Designing a minibinder against GrpE

How does a small protein grip a helical surface where greasy side chains lie among charged and polar ones? It has to shield the hydrocarbon from water without burying a charge that has no partner. That is the problem posed by this site on protein GrpE from Bacillaceae.

The target sequence, possibly one domain of the protein: MDENKQQTEEVEQEEVVENPEQEVVEEEAAEMDEVAKLQQEKDETYQRLLRLQADYDNFRRRTQKDRENDRKYKSQSLIEELLPALDNFERALQVEAQDEKYAEGMNMVYKQLKSALEKEGLEEIPAVGEEFDPHMHQAVMQVEDENYESNVVVEELQKGYKLNDRVIRPSMVKVNQ

The starting design, a 74-residue minibinder: QDKIKKRKRILYKLYNAIKRLQKVLDEADDDDDDDDDDADDEKAEILKEIIQLLKQMEDDDDDEEFAELFKAAL

Co-folded model of the target and the binder:
């Protein structure tokens, strides 16, 4: 019997679509290529999703921080208008008055005003005894004082203030050389 | 003497305005999810009132006259 026909049949399995086994092998290879394409598209889509989620998380955190900052600084321009008046009030408290009840009332009002402003986030900038910091202090004089280290604030000439974390007026100071 | 009575009256108004400000600030701390626009508007109006009252105290004197009125009122 003809053994060449079986060899031809095996070749047809490898080369020709007419053989059902060859056609099944080619279809499986095409399906495996399509699966690989879909897997790559899935992976790329997943990576884009992770990136988008990270971008959203970063945006959300930044937006929340911006809202917190807006709440912190809503009254800034009004508080800045108050600072010269606060300075004048402090100066008036240093002048002794013969009307003890009026002087006591002024001191009480001053303390209550400072307390309310502190609740809004106003803080005095520390000055005497601190190292000079150009972000918080404005040096208007330099002195030589052996009782202080170099570059230390020795006297506060005008109180500085910050509102929460923002310096709204630097302290005017004398600094040791 | 009438200037001293006017200044004591301004001081009393200032004390009351500050107490109202403190109340508004205390109520704002208790509420995270309310309509902040109304509380912020009230706070701003009280601060403007305080600034106005402080200006009224300053406008009645220069620096030397203000100190002298304190001394002379007694």
């Amino acid at each position: 019997m003809d053994e060449n026909k079986q060899q031809t049949e095996e070749v047809e399995q490898e080369e020709v679509v007419e053989n059902p086994e060859q056609e099944v092998v080619e279809e499986e290879a095409a399906e495996m290529d399509e699966v690989a394409k879909l897997q790559q598209e899935k992976d790329e889509t997943y990576q884009r999703l992770l990136r988008l989620q990270a971008d959203y998380d970063n945006f959300r955190r930044r937006t929340q921080k911006d809202r917190e900052n807006d709440r912190k600084y809503k009254s800034q321009s009004l508080i800045e208008e108050l600072l010269p008046a606060l300075d004048n009030f402090e100066r008036a408290l240093q002048v002794e008055a013969q009307d003890e009840k009026y002087a006591e009332g002024m001191n009480m009002v001053y303390k209550q005003l400072k307390s309310a402003l502190e609740k809004e986030g106003l803080e005095e900038i520390p000055a005497v005894g601190e190292e000079f910091d150009p972000h918080m202090h404005q040096a208007v004089m330099q002195v030589e004082d052996e009782n202080y280290e170099s570059n230390v604030v020795v006297e506060e000439l005008q109180k500085g203030y910050k509102l929460n974390d923002r310096v709204i007026r630097p302290s005017m100071v004398k600094v040791n050389q | 003497q009438d200037k001293i009575k006017k200044r004591k009256r301004i001081l009393y108004k200032l004390y009351n305005a500050i107490k109202r400000l403190q109340k508004v600030l205390d109520e704002a701390d208790d509420d995270d999810d309310d309509d902040d626009d109304d509380a912020d508007d009230e706070k701003a109006e009280i601060l403007k009132e305080i600034i106005q009252l402080l200006k009224q105290m300053e406008d009645d004197d220069d620096d030397e006259e203000f100190a002298e009125l304190f001394k002379a009122a007694l």

At the start, the binder's first helix lies along the target from D99 to K119, its second mainly follows target K74 to F89, and its third touches target A92. Nothing here has been tested at the bench: the structures and all changes in binding are computed.

What happens in trial 1, when L14F in the first helix and F70W in the third enlarge two hydrophobic side chains?

Prediction: The variant is a poorer predicted binder than the starting design. Binder L14 originally rests on target V109, while binder F70 has no lasting partner. The variant cannot be placed reliably on the target, so crowding by either larger side chain is only a possibility.

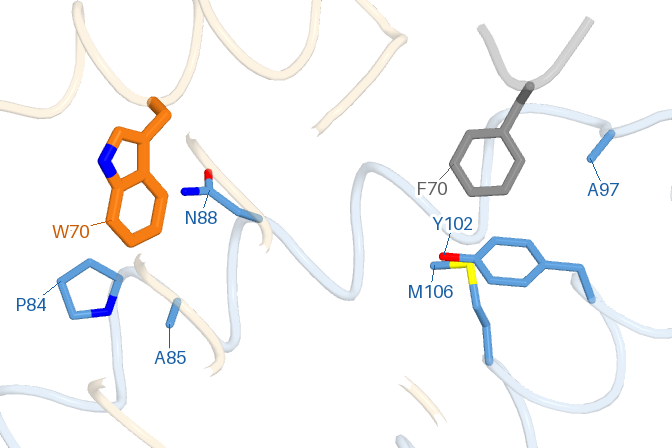
F70W, overlaid on the earlier pose near target A85, N88, Y102 and M106, with the old side chain gray, the new one orange and target residues blue. Throughout, dashed lines are the polar contacts of just the one model drawn; only those that persist from model to model count as bonds in the text.

How does the starting design respond in trial 2, with L14A in the first helix and I51A in the second?

Prediction: It becomes a poorer predicted binder. Binder L14 covers target V109, and binder I51 covers target L78 and L82. With alanines there, no dependable pose emerges. Methyl groups probably leave too much greasy surface uncovered, though the two mutations cannot be judged separately.

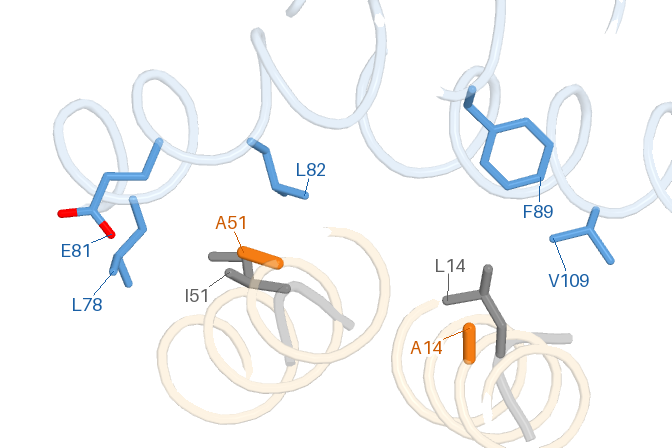
I51A and L14A, with target L78, L82 and V109.

What does removing a loop charge through D61Q do in trial 3?

Prediction: Predicted binding is about the same. Neither aspartate nor glutamine keeps in touch with the target, which probably explains the indifference. The starting design stays.

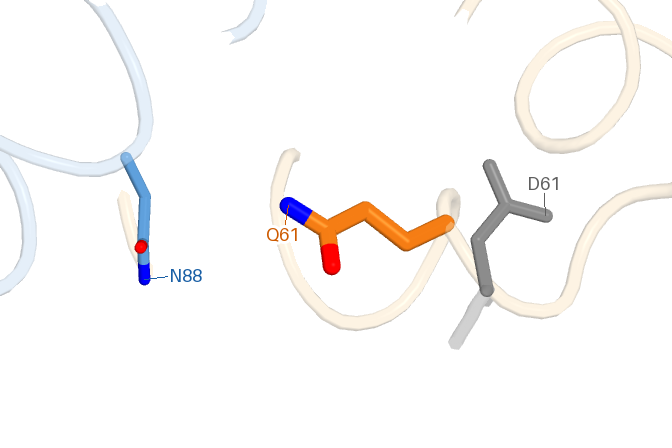
D61Q, shown with target N88.

What follows in trial 4 from I4R in the first helix and A44L in the second?

Prediction: This is a better predicted binder, and both mutations are carried forward. Binder I4 has no steady partner, whereas arginine forms a salt bridge with target D99. Binder A44 only grazes target L78, whereas leucine settles against target K74, S75 and L78. Elsewhere, binder I51 gains contact with target E81, and binder F70 with target F89. The charge pair, the fuller packing or both could be responsible.

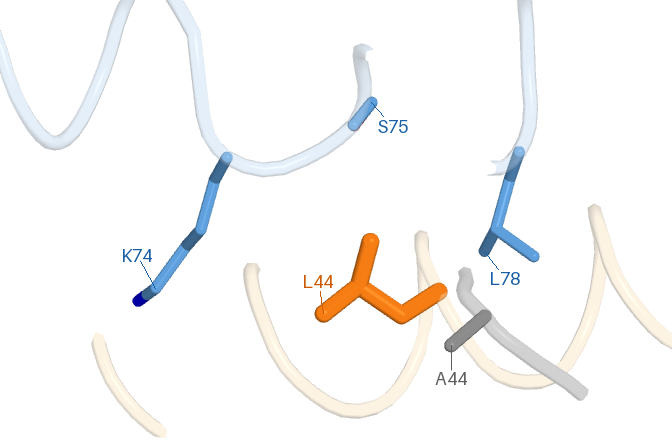
A44L, with target K74, S75 and L78.

How do L47I and I50L, both in the second helix, fare in trial 5?

Prediction: The result is a far poorer predicted binder than the best design so far. Beforehand, binder L47 sits on target L78 and binder I50 brushes target L82 and L113; afterward, the binder's placement is uncertain. Leucine and isoleucine differ only in where they branch, which suggests that shape matters at one or both positions.

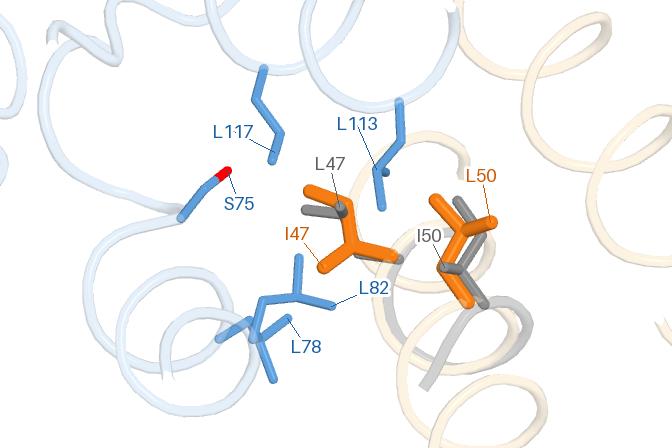
L47I and I50L, with target L78, L82, L113 and L117.

What comes of Q22H, in the first helix, in trial 6?

Prediction: The histidine variant is a better predicted binder and becomes the best design so far. Glutamine simply leans on target A116. Histidine lies against target S115, A116 and K119, and hydrogen bonds to target Q112, including its backbone, and to K119. A flat ring with polar nitrogens seems to suit a patch offering both packing and hydrogen bonds, and here a single mutation earns the credit.

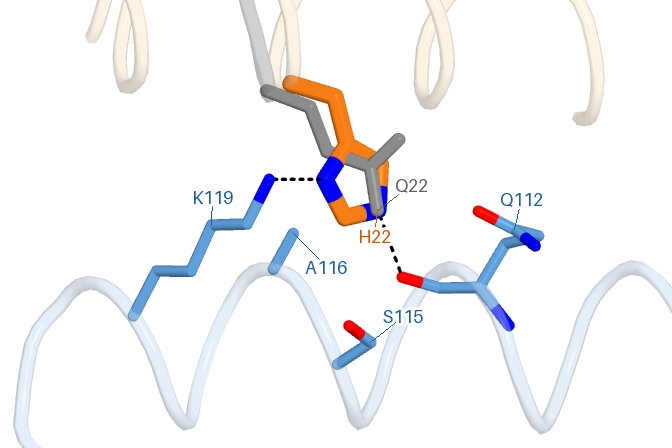
Q22H, with target Q112, S115, A116 and K119.

In trial 7, what is the effect of taking a hydroxyl off the first helix with Y15F?

Prediction: It gives an equally good predicted binder, more or less, and is not kept. Either ring lies on target M108 and V109, so the hydroxyl appears dispensable. New contacts from binder I18 to target V109 and binder I50 to target L113 bring no clear advantage.

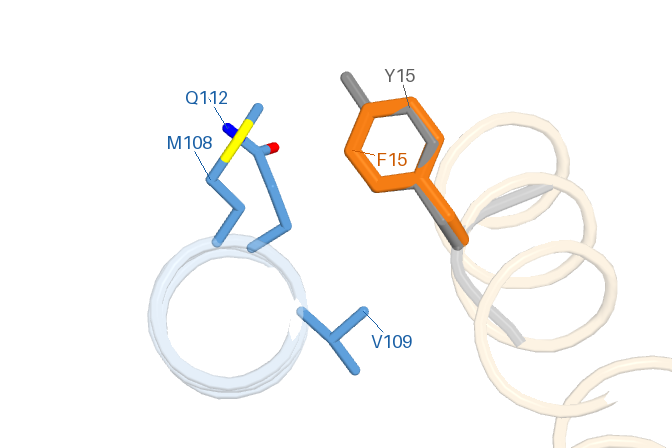
Y15F, with target M108, V109 and Q112.

And F70L, in the third helix, in trial 8?

Prediction: Leucine makes a poorer predicted binder. In the best design so far, binder F70 rests against target N88 and hydrogen bonds to it through the backbone. Leucine holds no steady contact. The phenyl ring may help seat this end of the binder, although the paired tryptophan mutation in trial 1 cautions against assuming that any ring will do.

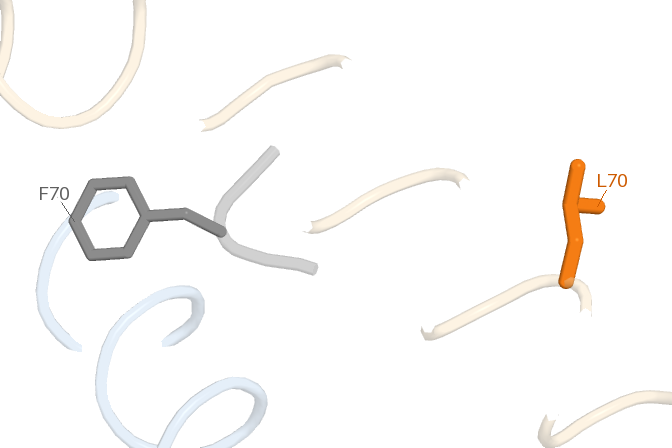
F70L, with the old binder overlaid on the new pose and no target residue near enough to draw.

What happens in trial 9, when R7Q removes a charge from the first helix?

Prediction: The two designs are comparable predicted binders, and arginine stays. Both side chains lie against target Y102, which binder R4 also reaches in the variant. The contact at binder position 7 seems not to need a positive charge.

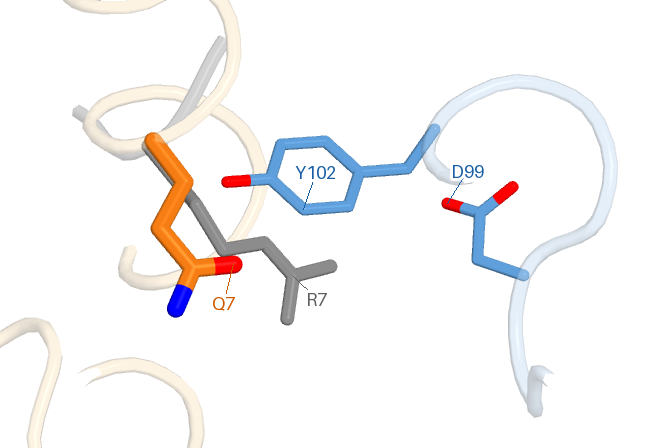
R7Q, with target D99 and Y102.

Where do D36R and K43H, in the second helix, take the design in trial 10?

Prediction: They yield a poorer predicted binder. The salt bridge from binder D36 to target R71 gives way to two positive charges close together. Binder position 43 trades its salt bridge with target E120 for a hydrogen bond, and binder L11 loses touch with target G105. Worse charge matching is a plausible cause, at either mutated position.

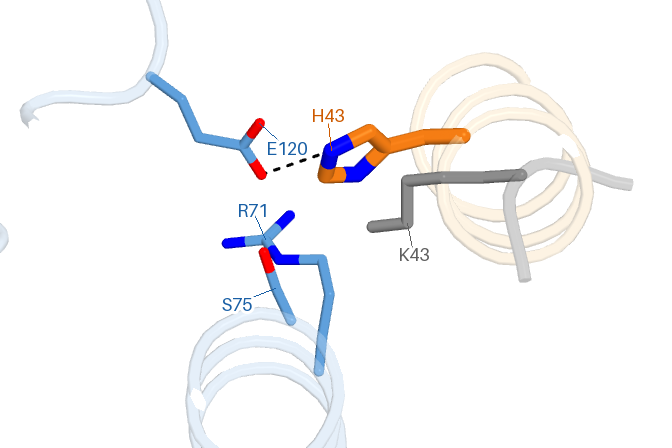
K43H, with target R71, S75 and E120.

What about trial 11, combining L11R in the first helix with D33E, K43P and E58Q in the second?

Prediction: This combination is a much poorer predicted binder, with no trustworthy pose. Binder L11 normally nestles among target Y102, G105, M106 and V109, an awkward home for a charge. Proline cannot make binder K43's salt bridge to target E120 and tends to break helices. Binder D33 and E58 only skim target R67 and N88 respectively, so L11R and K43P are the likelier causes, though neither is isolated.

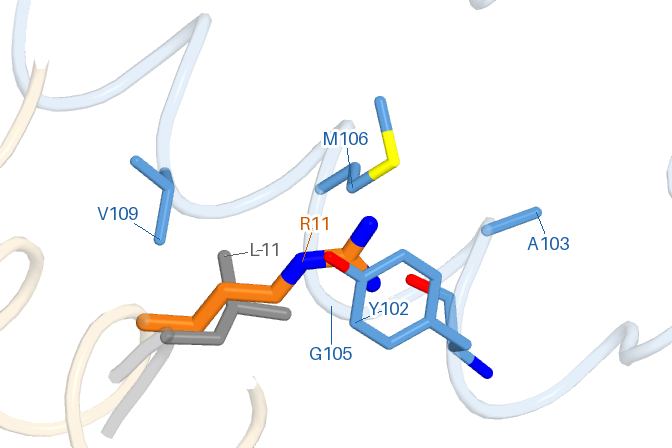
L11R, overlaid on the earlier pose, with target Y102, G105, M106 and V109.

How does trial 12 turn out, with L54Y, K55W and E58K in the second helix and L69A in the third?

Prediction: A far poorer predicted binder results. Binder Y54 retains leucine's contacts with target A85 and F89 and adds a hydrogen bond to target N88, while binder M57 gains target F89. But binder positions 55 and 58 lose their faint contacts with target E81 and N88, and L69A gives up target V95 for a light touch on N88 and R91. That lost packing may contribute, but the contacts do not readily explain so large a drop.

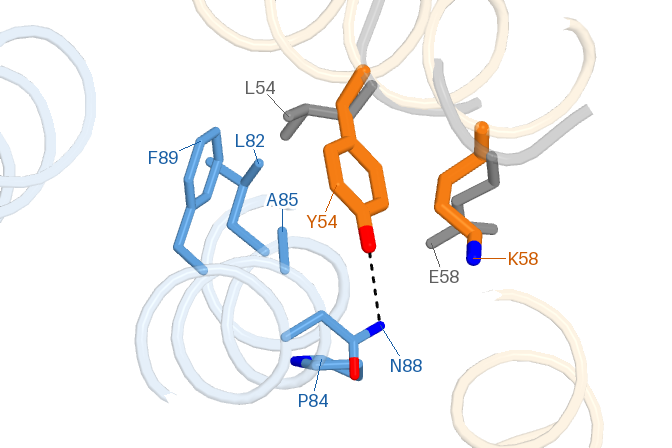
L54Y and E58K, with target A85, N88 and F89.

What does A73G, in the binder's tail loop, do in trial 13?

Prediction: The variant is about as good a predicted binder, and alanine is retained. The backbone hydrogen bond from binder A73 to target N88 disappears, as does the bridge between binder D36 and target R71. Neither seems essential.

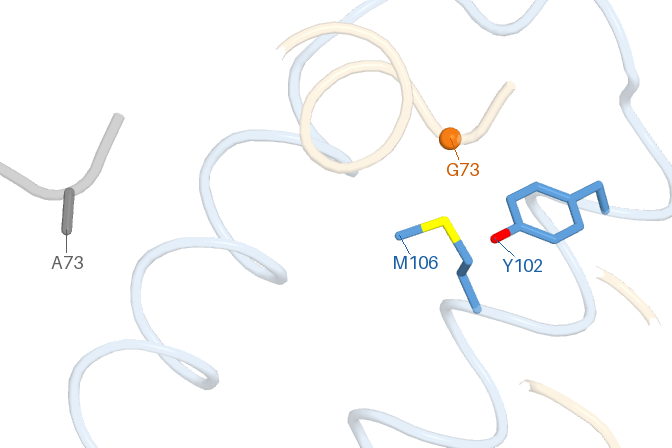
A73G, with the old binder overlaid on the new pose, beside target Y102 and M106.

What is the outcome of R7Y, D33E, K71L and A72K, spread over all three helices and the tail, in trial 14?

Prediction: Together they make a much poorer predicted binder. Binder position 7 leaves target Y102, and positions 33 and 72 lose glancing contacts with target R67 and R91. Binder position 71 goes from brushing target N88 to resting on target V95. The whole pose shifts and binder D36 parts from target R71, so no single mutation can be blamed.

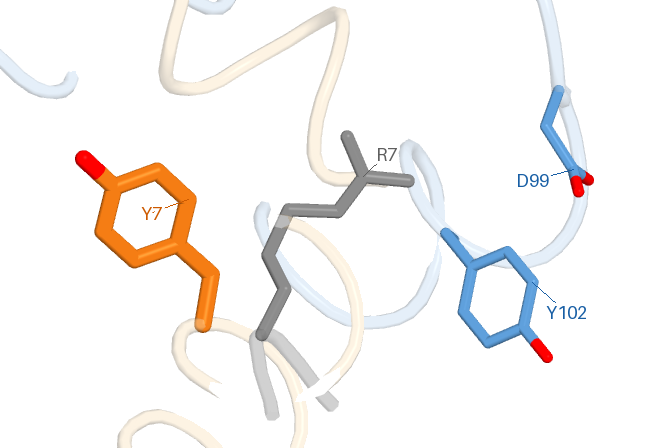
R7Y, with target D99 and Y102.

How do H22T in the first helix and F66L in the third play out in trial 15?

Prediction: The pair is a far poorer predicted binder, and its position on the target is unresolved. Threonine is probably too short to reproduce binder H22's hydrogen bonds to target Q112 and K119, and leucine may cover target M106 less well than binder F66 does. Either loss could matter.

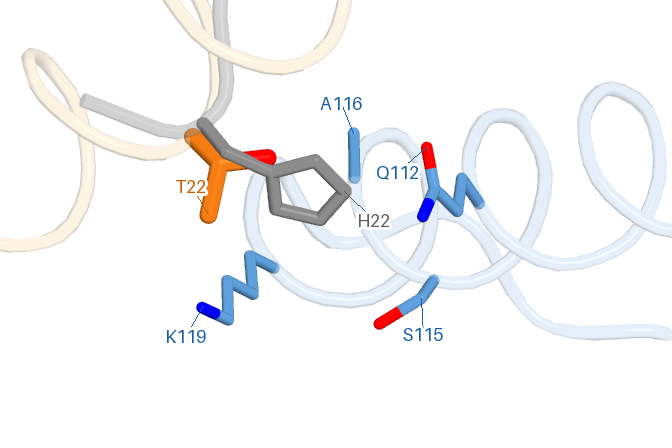
H22T, with target Q112, S115, A116 and K119.

What happens in trial 16, with K8I and L25Q in the first helix and D36I and E-for-D substitution D40E in the second?

Prediction: The variant is a better predicted binder, and all four mutations are kept. Binder Q25 preserves leucine's packing on target A116 and K119 while adding hydrogen bonds to target E120 and the A116 backbone. Binder position 8 still grazes target Y102 but no longer D99. Binder positions 36 and 40 surrender salt bridges with target R71 and K74, and both now lie against R71, with binder E40 close to the like charge of target E120. Meanwhile, binder D37 and D41 take up bridges to target R71 and K74 respectively. The new polar contacts plausibly outweigh the costs, but the credit belongs to the set.

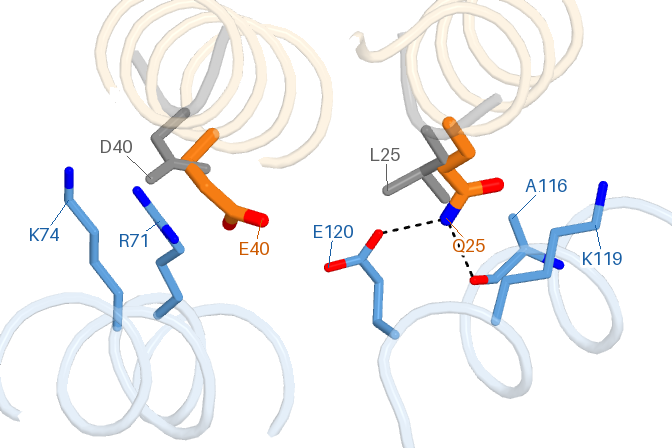
L25Q and D40E, with target R71, K74, A116, K119 and E120.

The best design overall carries I4R, K8I, Q22H, L25Q, D36I, D40E and A44L. It is a far better predicted binder than the start, with a confidently modelled interface.

Its sequence: QDKRKKRIRILYKLYNAIKRLHKVQDEADDDDDDDIDDAEDEKLEILKEIIQLLKQMEDDDDDEEFAELFKAAL

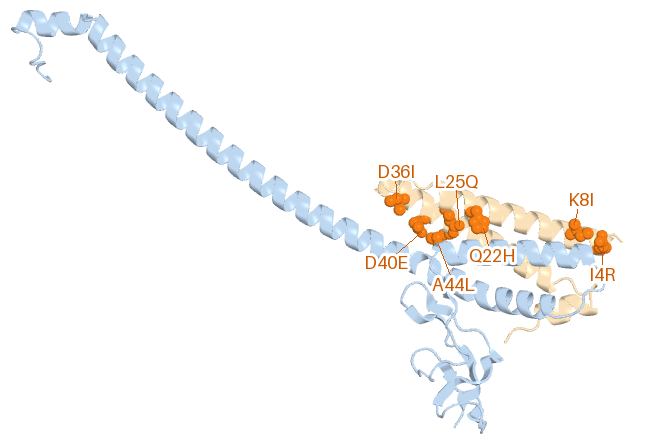
The final complex, with the target pale blue, the binder pale orange and side chains that differ from the start as orange spheres.

So what does this target want? The predictions favor a hydrophobic middle: binder L11, L14, I18 and a ring at position 15 along target Y102 to L113, and binder L44, L47, I51 and L54 along target L78 to F89. In the third helix they favor phenylalanine over leucine at position 70, beside target N88 and F89, with binder F66 and L69 covering target M106 and V95.

Around that middle they favor matched polar groups, most clearly binder H22 by target Q112 and K119. Supported only in combination are binder R4 by target D99, binder Q25 and K43 by target E120, and binder acids facing target R67, R71 and K74. Mostly on the evidence of grouped mutations, they argue against resizing or rebranching the leucines and isoleucines already packed in the middle, putting a charge at binder position 11, placing proline in the second helix, or setting a positive charge against target R71.